# Mutating a minibinder against a polyketide cyclase

The target is a polyketide cyclase from Pseudomonadota.

Target sequence: MKTSQLTAKTLSAAALAAAMISSPALAQTAMTSDAARQLVEPFYSMLTQPGTKDVRAIAEKFLTPEWKSYSDDTNFKGREAFINQVMGFGKLIPDLKWEIREVMVAGDRVVVRSTFSGTPQGPMFGMPTNGKSFQAMAIDIHTLQNGKSVAVYHIEDWASALRQLSVK

Starting minibinder: EVDLGLPGLTKLQRLEVDIAYYITTENYAAAARVVRRTTDPADREFARRALRKRARFMGLDPEEILRL

Predicted starting complex, target first:
């Protein structure tokens, strides 16, 4: 993390977290889990049967131009690479479904646990799949600002998905 | 090196799966390392082609990744 710049951002994040203390009594800035679910729903809508959606339009509305998707602290992909990946998965897996299971709010973060499933119509990561289906878990941590995602940290159980597709 | 525990893959299929997994999970240095560590020249050229294919699929610059 960027220590000096992060100190200023950390103070802002700490102030947002503190705002949740009075949520029931004072109608604070804290977001309920139901409101958070509705706010992040477009992300999972574009991941569900992407070939039936205008993925670019959804992504450009919900994600900032500088949005980054991280699977670790340093490596990321940007919004354009994400759009291409989603559209490509939509072609490979026309029945792709990405279902929210629970949503938790922590300050400016929204944590989503989901399941994703589908039936690849060809090789998955180059591995033959023979019309088999998979179902696996994913976790996303969205950082929100002004109703848009500025970043996500994510993990998908691709290992489980690939193992399901490889065993007869 | 990742071990996904996938039975029945050929050597070349395993190279492609590992590279696709690393690119998909944003571990670009690991994808490049798979190419560099592949000692057989024909296998390494296959791995390089697999990396280029996946990177281009995502709209990434494959040559930037290969230099990592």
């Amino acid at each position: 993390m960027k220590t000096s710049q992060l100190t200023a951002k950390t103070l802002s994040a700490a102030a947002l977290a503190a705002a949740m203390i009075s949520s029931p009594a004072l109608a604070q800035t804290a977001m309920t889990s139901d409101a958070a679910r509705q706010l992040v729903e477009p992300f999972y809508s574009m991941l569900t049967q992407p070939g039936t959606k205008d993925v670019r339009a959804i992504a450009e509305k919900f994600l900032t131009p500088e949005w980054k998707s991280y699977s670790d602290d340093t490596n990321f992909k940007g919004r354009e690479a994400f759009i291409n990946q989603v559209m490509g998965f939509g072609k490979l897996i026309p029945d792709l479904k990405w279902e929210i299971r629970e949503v938790m709010v922590a300050g400016d973060r929204v944590v989503v646990r989901s399941t994703f499933s589908g039936t690849p119509q060809g090789p998955m990561f180059g591995m033959p799949t023979n019309g088999k289906s998979f179902q696996a878990m994913a976790i996303d941590i969205h950082t929100l600002q002004n109703g848009k995602s500025v970043a996500v940290y994510h993990i998908e159980d691709w290992a489980s998905a690939l193992r399901q597709l490889s065993v007869k | 090196e990742v071990d996904l525990g996938l039975p029945g893959l050929t050597k070349l299929q395993r190279l492609e799966v590992d590279i696709a997994y690393y690119i998909t999970t944003e571990n670009y240095a690991a994808a490049a390392r798979v190419v560099r560590r592949t000692t057989d020249p024909a296998d390494r050229e296959f791995a390089r082609r697999a990396l280029r294919k996946r990177a281009r699929f995502m709209g990434l610059d494959p040559e930037e990744i290969l230099r990592l």

All structures and binding changes here are computed, reflecting how a prediction model judges each variant's interface rather than any measurement.

## L4H and E26S

What happens when two of the binder's loop residues mutate through L4H and E26S?

Predicted affinity falls. H4 only grazes target A159 and R163, which leucine engaged. Serine lacks the reach and charge of E26, losing its hydrogen bonds to target S71 and H154 and its salt bridge to K77. Either mutation could be responsible.

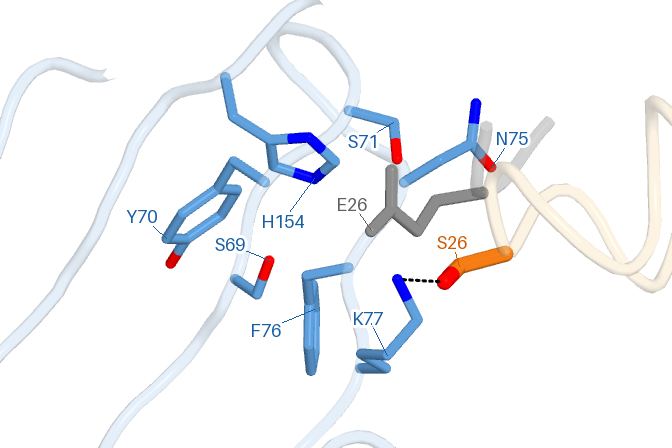
Binder mutation E26S near target S71, K77 and H154, with the old side chain gray, the new one orange and target residues blue. Throughout, dashed lines are the polar contacts of just the one model drawn; some don't hold up in repeat predictions, and the text doesn't count them.

## T25N and R54H

How does the binder fare with T25N in helix 1 and R54H in helix 3?

The pair is predicted to be advantageous and becomes the baseline. N25 keeps the backbone hydrogen bond to target S71, while H54 rests against target F125, which arginine hardly reached. A compact ring may suit that aromatic neighbor, though neither mutation is tested alone.

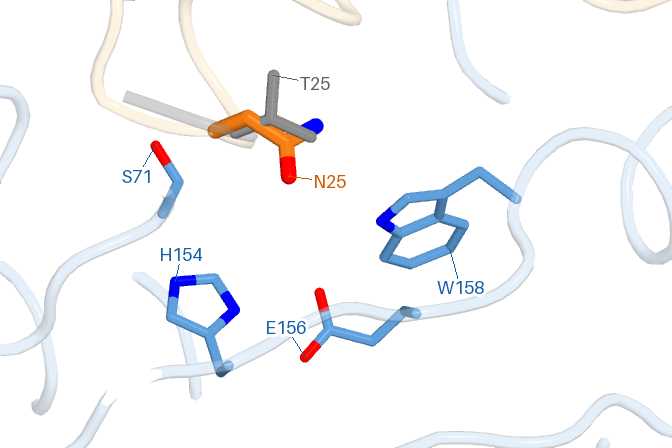
T25N beside target S71, H154, E156 and W158.

## A20L, Y21M and E26F

What do A20L and Y21M in helix 1 do alongside E26F?

The variant is expected to be a far weaker binder and is discarded. The model cannot place it reliably, so its contacts are unknown. In the baseline, binder A20 and Y21 lie against target F125, and Y21 also meets W158. Reshaping that fit while making position 26 hydrophobic may disturb both patches.

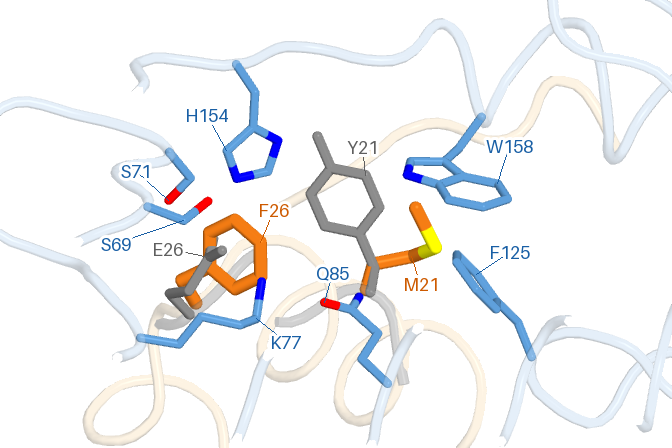
E26F and Y21M overlaid on the earlier pose, near target K77, F125 and W158.

## E26A and F57W

What follows from pairing E26A with F57W in helix 3?

The pair is predicted to be tolerated, without displacing the baseline. A26 still touches target F76 and K77 but forms no salt bridge. W57 covers target G88 and L92 while losing F89. Either the polar bonds at 26 are dispensable or tryptophan compensates for them.

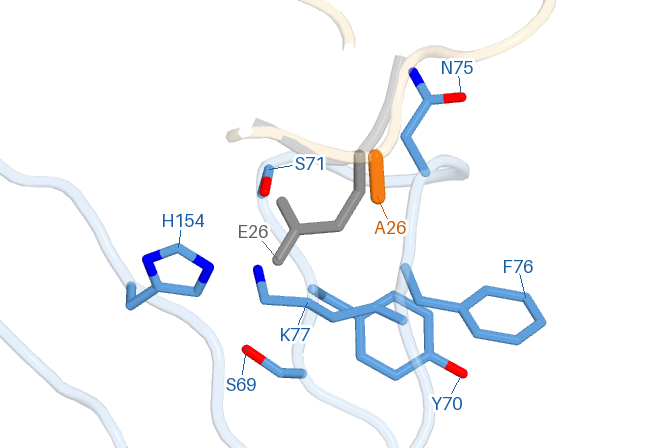
E26A near target S71, F76 and K77.

## L4F, T24V and F57H

How do L4F, T24V and F57H act together?

The variant badly underperforms in silico and is dropped. Binder F4 gains contact with target F125, W158 and L162, and V24 retains threonine's packing partners. However, the smaller, more polar H57 leaves target F89 and L92 and only skims G88, making it the likeliest culprit.

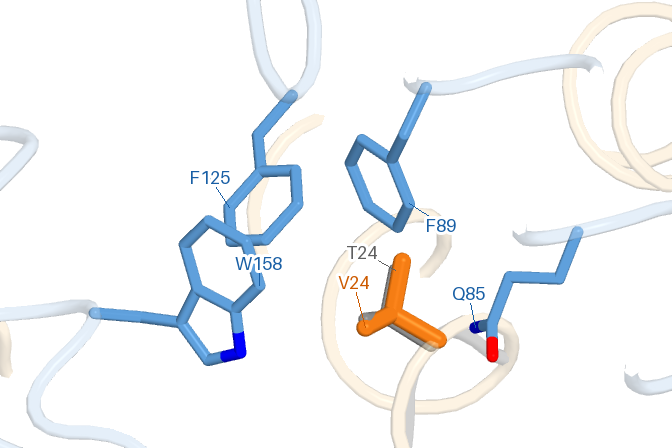
T24V among target Q85, F89, F125 and W158.

## N25Q, F46Y and F57M

What comes of N25Q with F46Y and F57M in helix 3?

Predicted affinity falls sharply, so the baseline stands. Binder Q25 preserves the backbone bond to target S71, and position 46 has no lasting target contact before or after. M57 loses target F89 and L92 and barely meets G88, suggesting that a flexible hydrophobic chain cannot replace the flat ring.

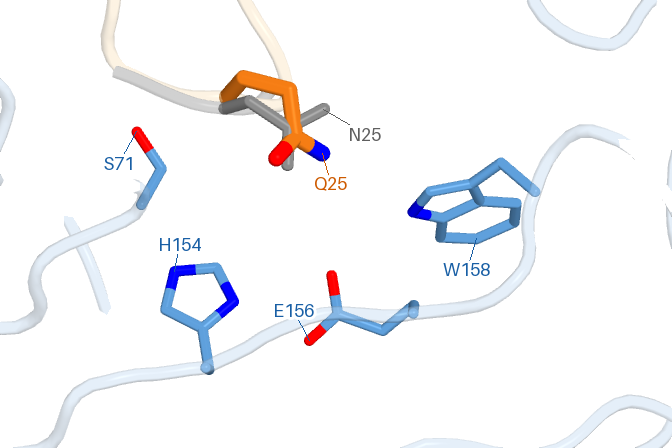
N25Q beside target S71, H154 and W158.

## G5K, E26M and F57H

And if the loop mutations G5K and E26M accompany F57H?

The combination is predicted to be severely damaging and is set aside. No dependable binding arrangement emerges. Lysine replaces a flexible glycine near the target's positively charged R163, methionine cannot form a salt bridge with target K77, and the binder again loses F57. Their effects cannot be separated.

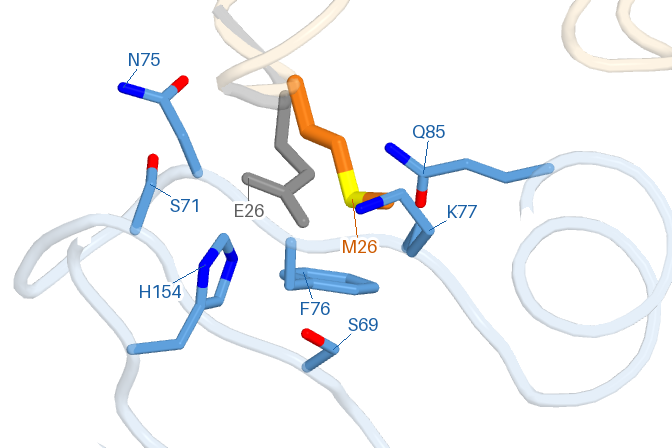
E26M superimposed on the earlier pose, near target S71, K77 and H154.

## E26D

What does shortening the binder's acidic loop residue through E26D do?

Predicted affinity rises, and this variant is the new baseline. D26 gives up the hydrogen bond to target H154 but keeps the one to S71, the salt bridge to K77 and the packing against N75 and F76. No added contact explains the gain; perhaps the shorter chain loses less freedom on binding.

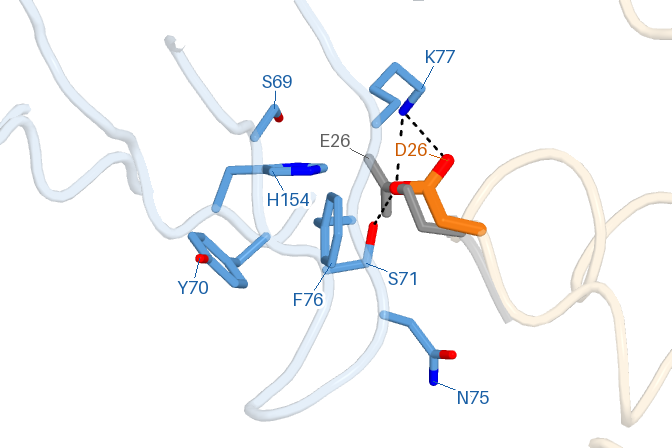
E26D with target S71, N75, F76, K77 and H154.

## D3N

Does D3N, near the binder's N-terminus, change anything?

Predicted affinity is essentially unchanged, and the baseline keeps D3. Neither side chain holds a contact with the target, which probably explains why the charge matters little.

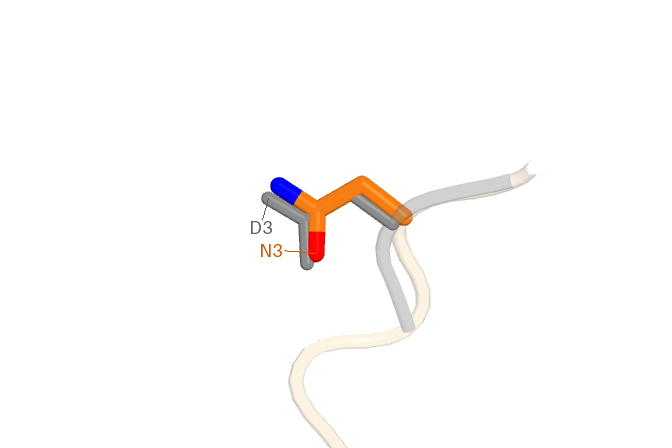
D3N, with no target residue close enough to draw.

## L6F, Q13L and D26S

How does the baseline respond to L6F, Q13L and D26S?

A much weaker binder is expected, and none is kept. Binder F6 trades target R163 for A159, while L4 and L9 lose their hold. L13 touches target M127, as glutamine did. S26 hydrogen-bonds to target K77 but loses the salt bridge and the S71 bond. The damage could come from either loop.

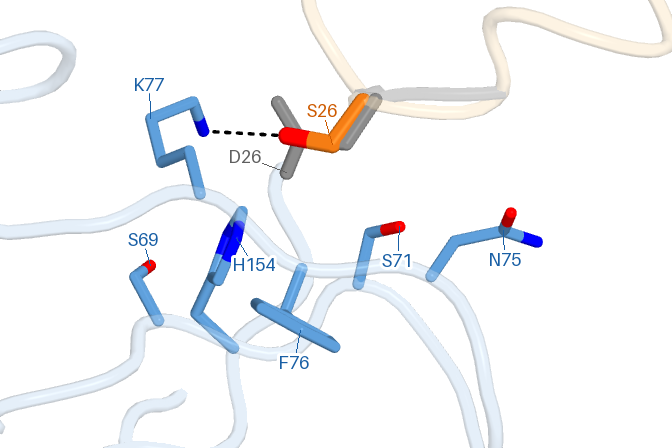
D26S near target S71, F76 and K77.

## V17L, N25H and D26N

What is the effect of V17L and N25H in helix 1, plus D26N?

The variant performs about equally in silico, leaving the baseline in place. Binder L17 shifts from target M127 to F125, and H25 adds packing against target S71. Neutral N26 hydrogen-bonds to S71 and K77, so the salt bridge appears replaceable in this company.

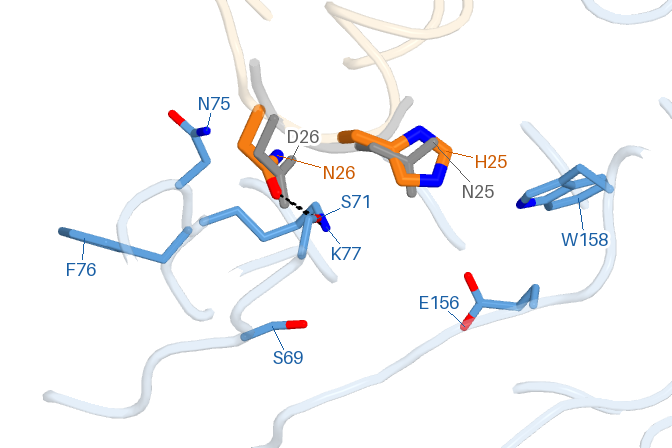
D26N and N25H around target S71, N75 and K77.

## E16A

What happens when E16A trims a side chain in helix 1?

The mutation is predicted to be damaging and is not retained. Binder E16 lies against target G126, whereas alanine scarcely reaches it, and binder Q13 also loses target M127. With no salt bridge involved, glutamate's reach may be what matters.

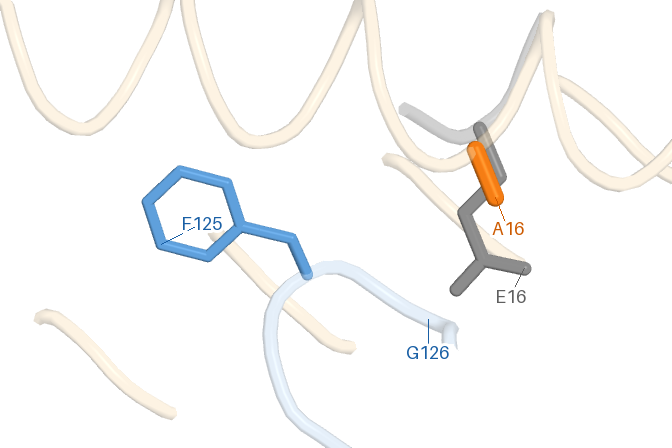
E16A facing target F125 and G126.

## G59E

What about G59E, in the loop after helix 3?

It is predicted to be tolerated, and the baseline keeps glycine. Binder E59 packs against target N84 and hydrogen-bonds to it, where glycine only brushed it. An exposed hydrogen bond may gain little because water offers similar bonds.

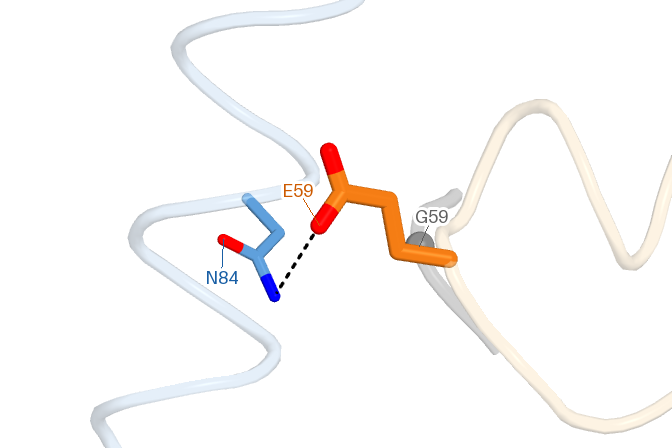
G59E next to target N84.

## L9I and N27Y

Where do the loop mutations L9I and N27Y lead?

The variant underperforms in silico and goes no further. Binder I9 still meets target M127, and Y27 adds target S71 to asparagine's contact with N75. These contacts do not explain the decline.

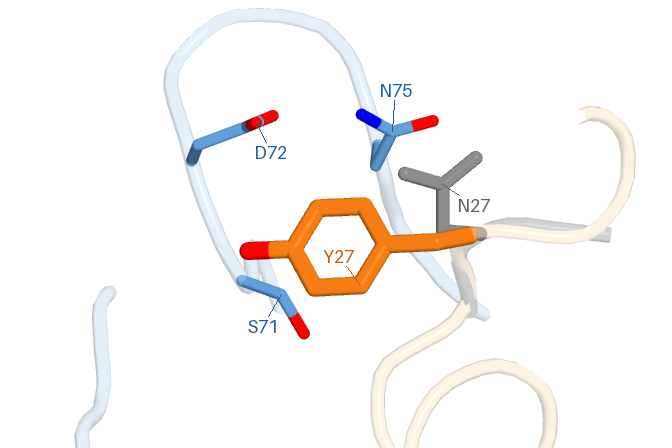
N27Y near target S71, D72 and N75.

## D18Y, T24H and V34I

How do D18Y and T24H in helix 1 combine with V34I in helix 2?

The variant is expected to be a stronger binder and takes over as the baseline. H24 gives up target W158 but keeps F89 and F125 and adds a side-chain hydrogen bond to Q85. A polar ring plausibly suits this mixed surface. Binder V17 also gains a backbone hydrogen bond with target F125, while D26 loses its bond to target S71. Positions 18 and 34 make no stable target contact but could act through the fold, so H24 cannot take sole credit.

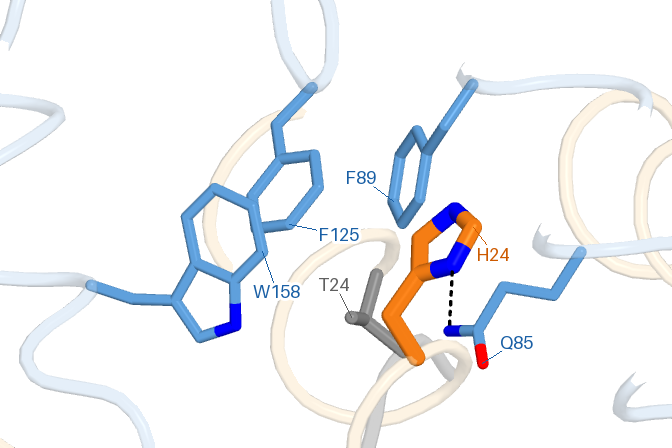
T24H among target Q85, F89, F125 and W158.

## E16Y, H54W and F57L

What results from E16Y, H54W and F57L?

Predicted affinity falls steeply, and the baseline is retained. Binder Y16 adds target F125 to its G126 contact, and W54 stays against F125. L57, however, loses target Q85, G88 and F89, again pointing to the missing ring, although the bulkier residues may contribute.

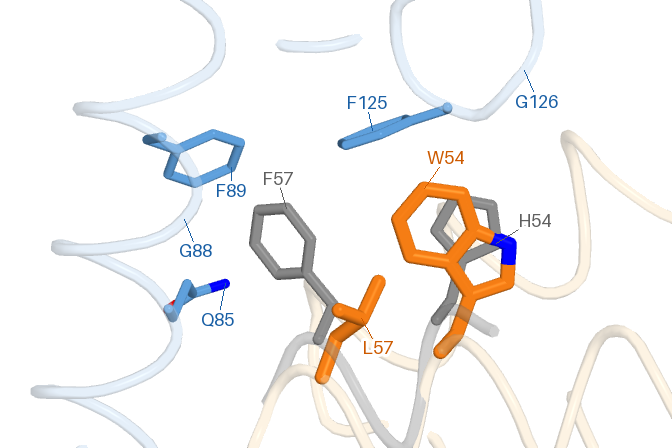
F57L and H54W near target G88, F89 and F125.

## What this target asks of a binder

The best design carries D18Y, T24H, T25N, E26D, V34I and R54H. It has a confidently modelled interface and is predicted to bind far better than the starting design.

Final sequence: EVDLGLPGLTKLQRLEVYIAYYIHNDNYAAAARIVRRTTDPADREFARRALRKHARFMGLDPEEILRL

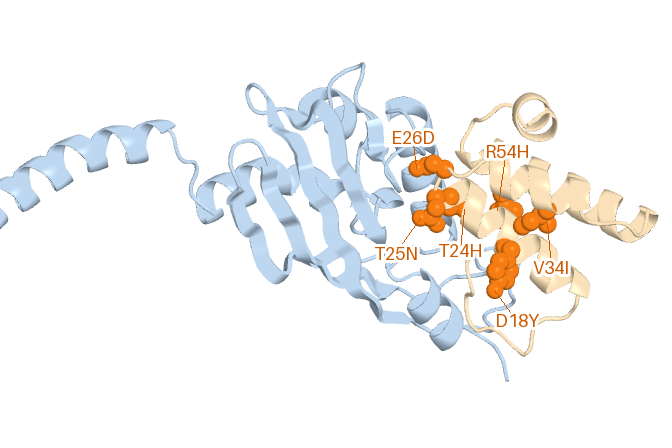
The final complex, with the target pale blue, the binder pale orange and mutated side chains as orange spheres.

The predictions favor a large aromatic residue at binder position 57, lying over target G88. Phenylalanine serves and tryptophan is tolerated, while every variant with histidine, methionine or leucine there fares far worse, always alongside other mutations.

They also favor covering the target's hydrophobic patch at F125, M127, W158 and L162, using binder L6, L9, V17, A20, Y21 and H54. Binder L4 holds target A159 and R163, E16 reaches G126, and M58 lies against K77 and Q85. Histidine at 24 offers both a ring for target F89 and a hydrogen bond for Q85.

At binder position 26, beside target K77, short, acidic aspartate is preferred. Alanine and asparagine are tolerated in combinations, whereas variants with serine, phenylalanine or methionine do worse. Position 25 bonds to target S71 through its backbone with every side chain tried.

The computed results argue against removing the large aromatic at 57, trimming E16 or placing a bulky hydrophobic residue at 26. They also warn against assuming that an extra contact means a better design.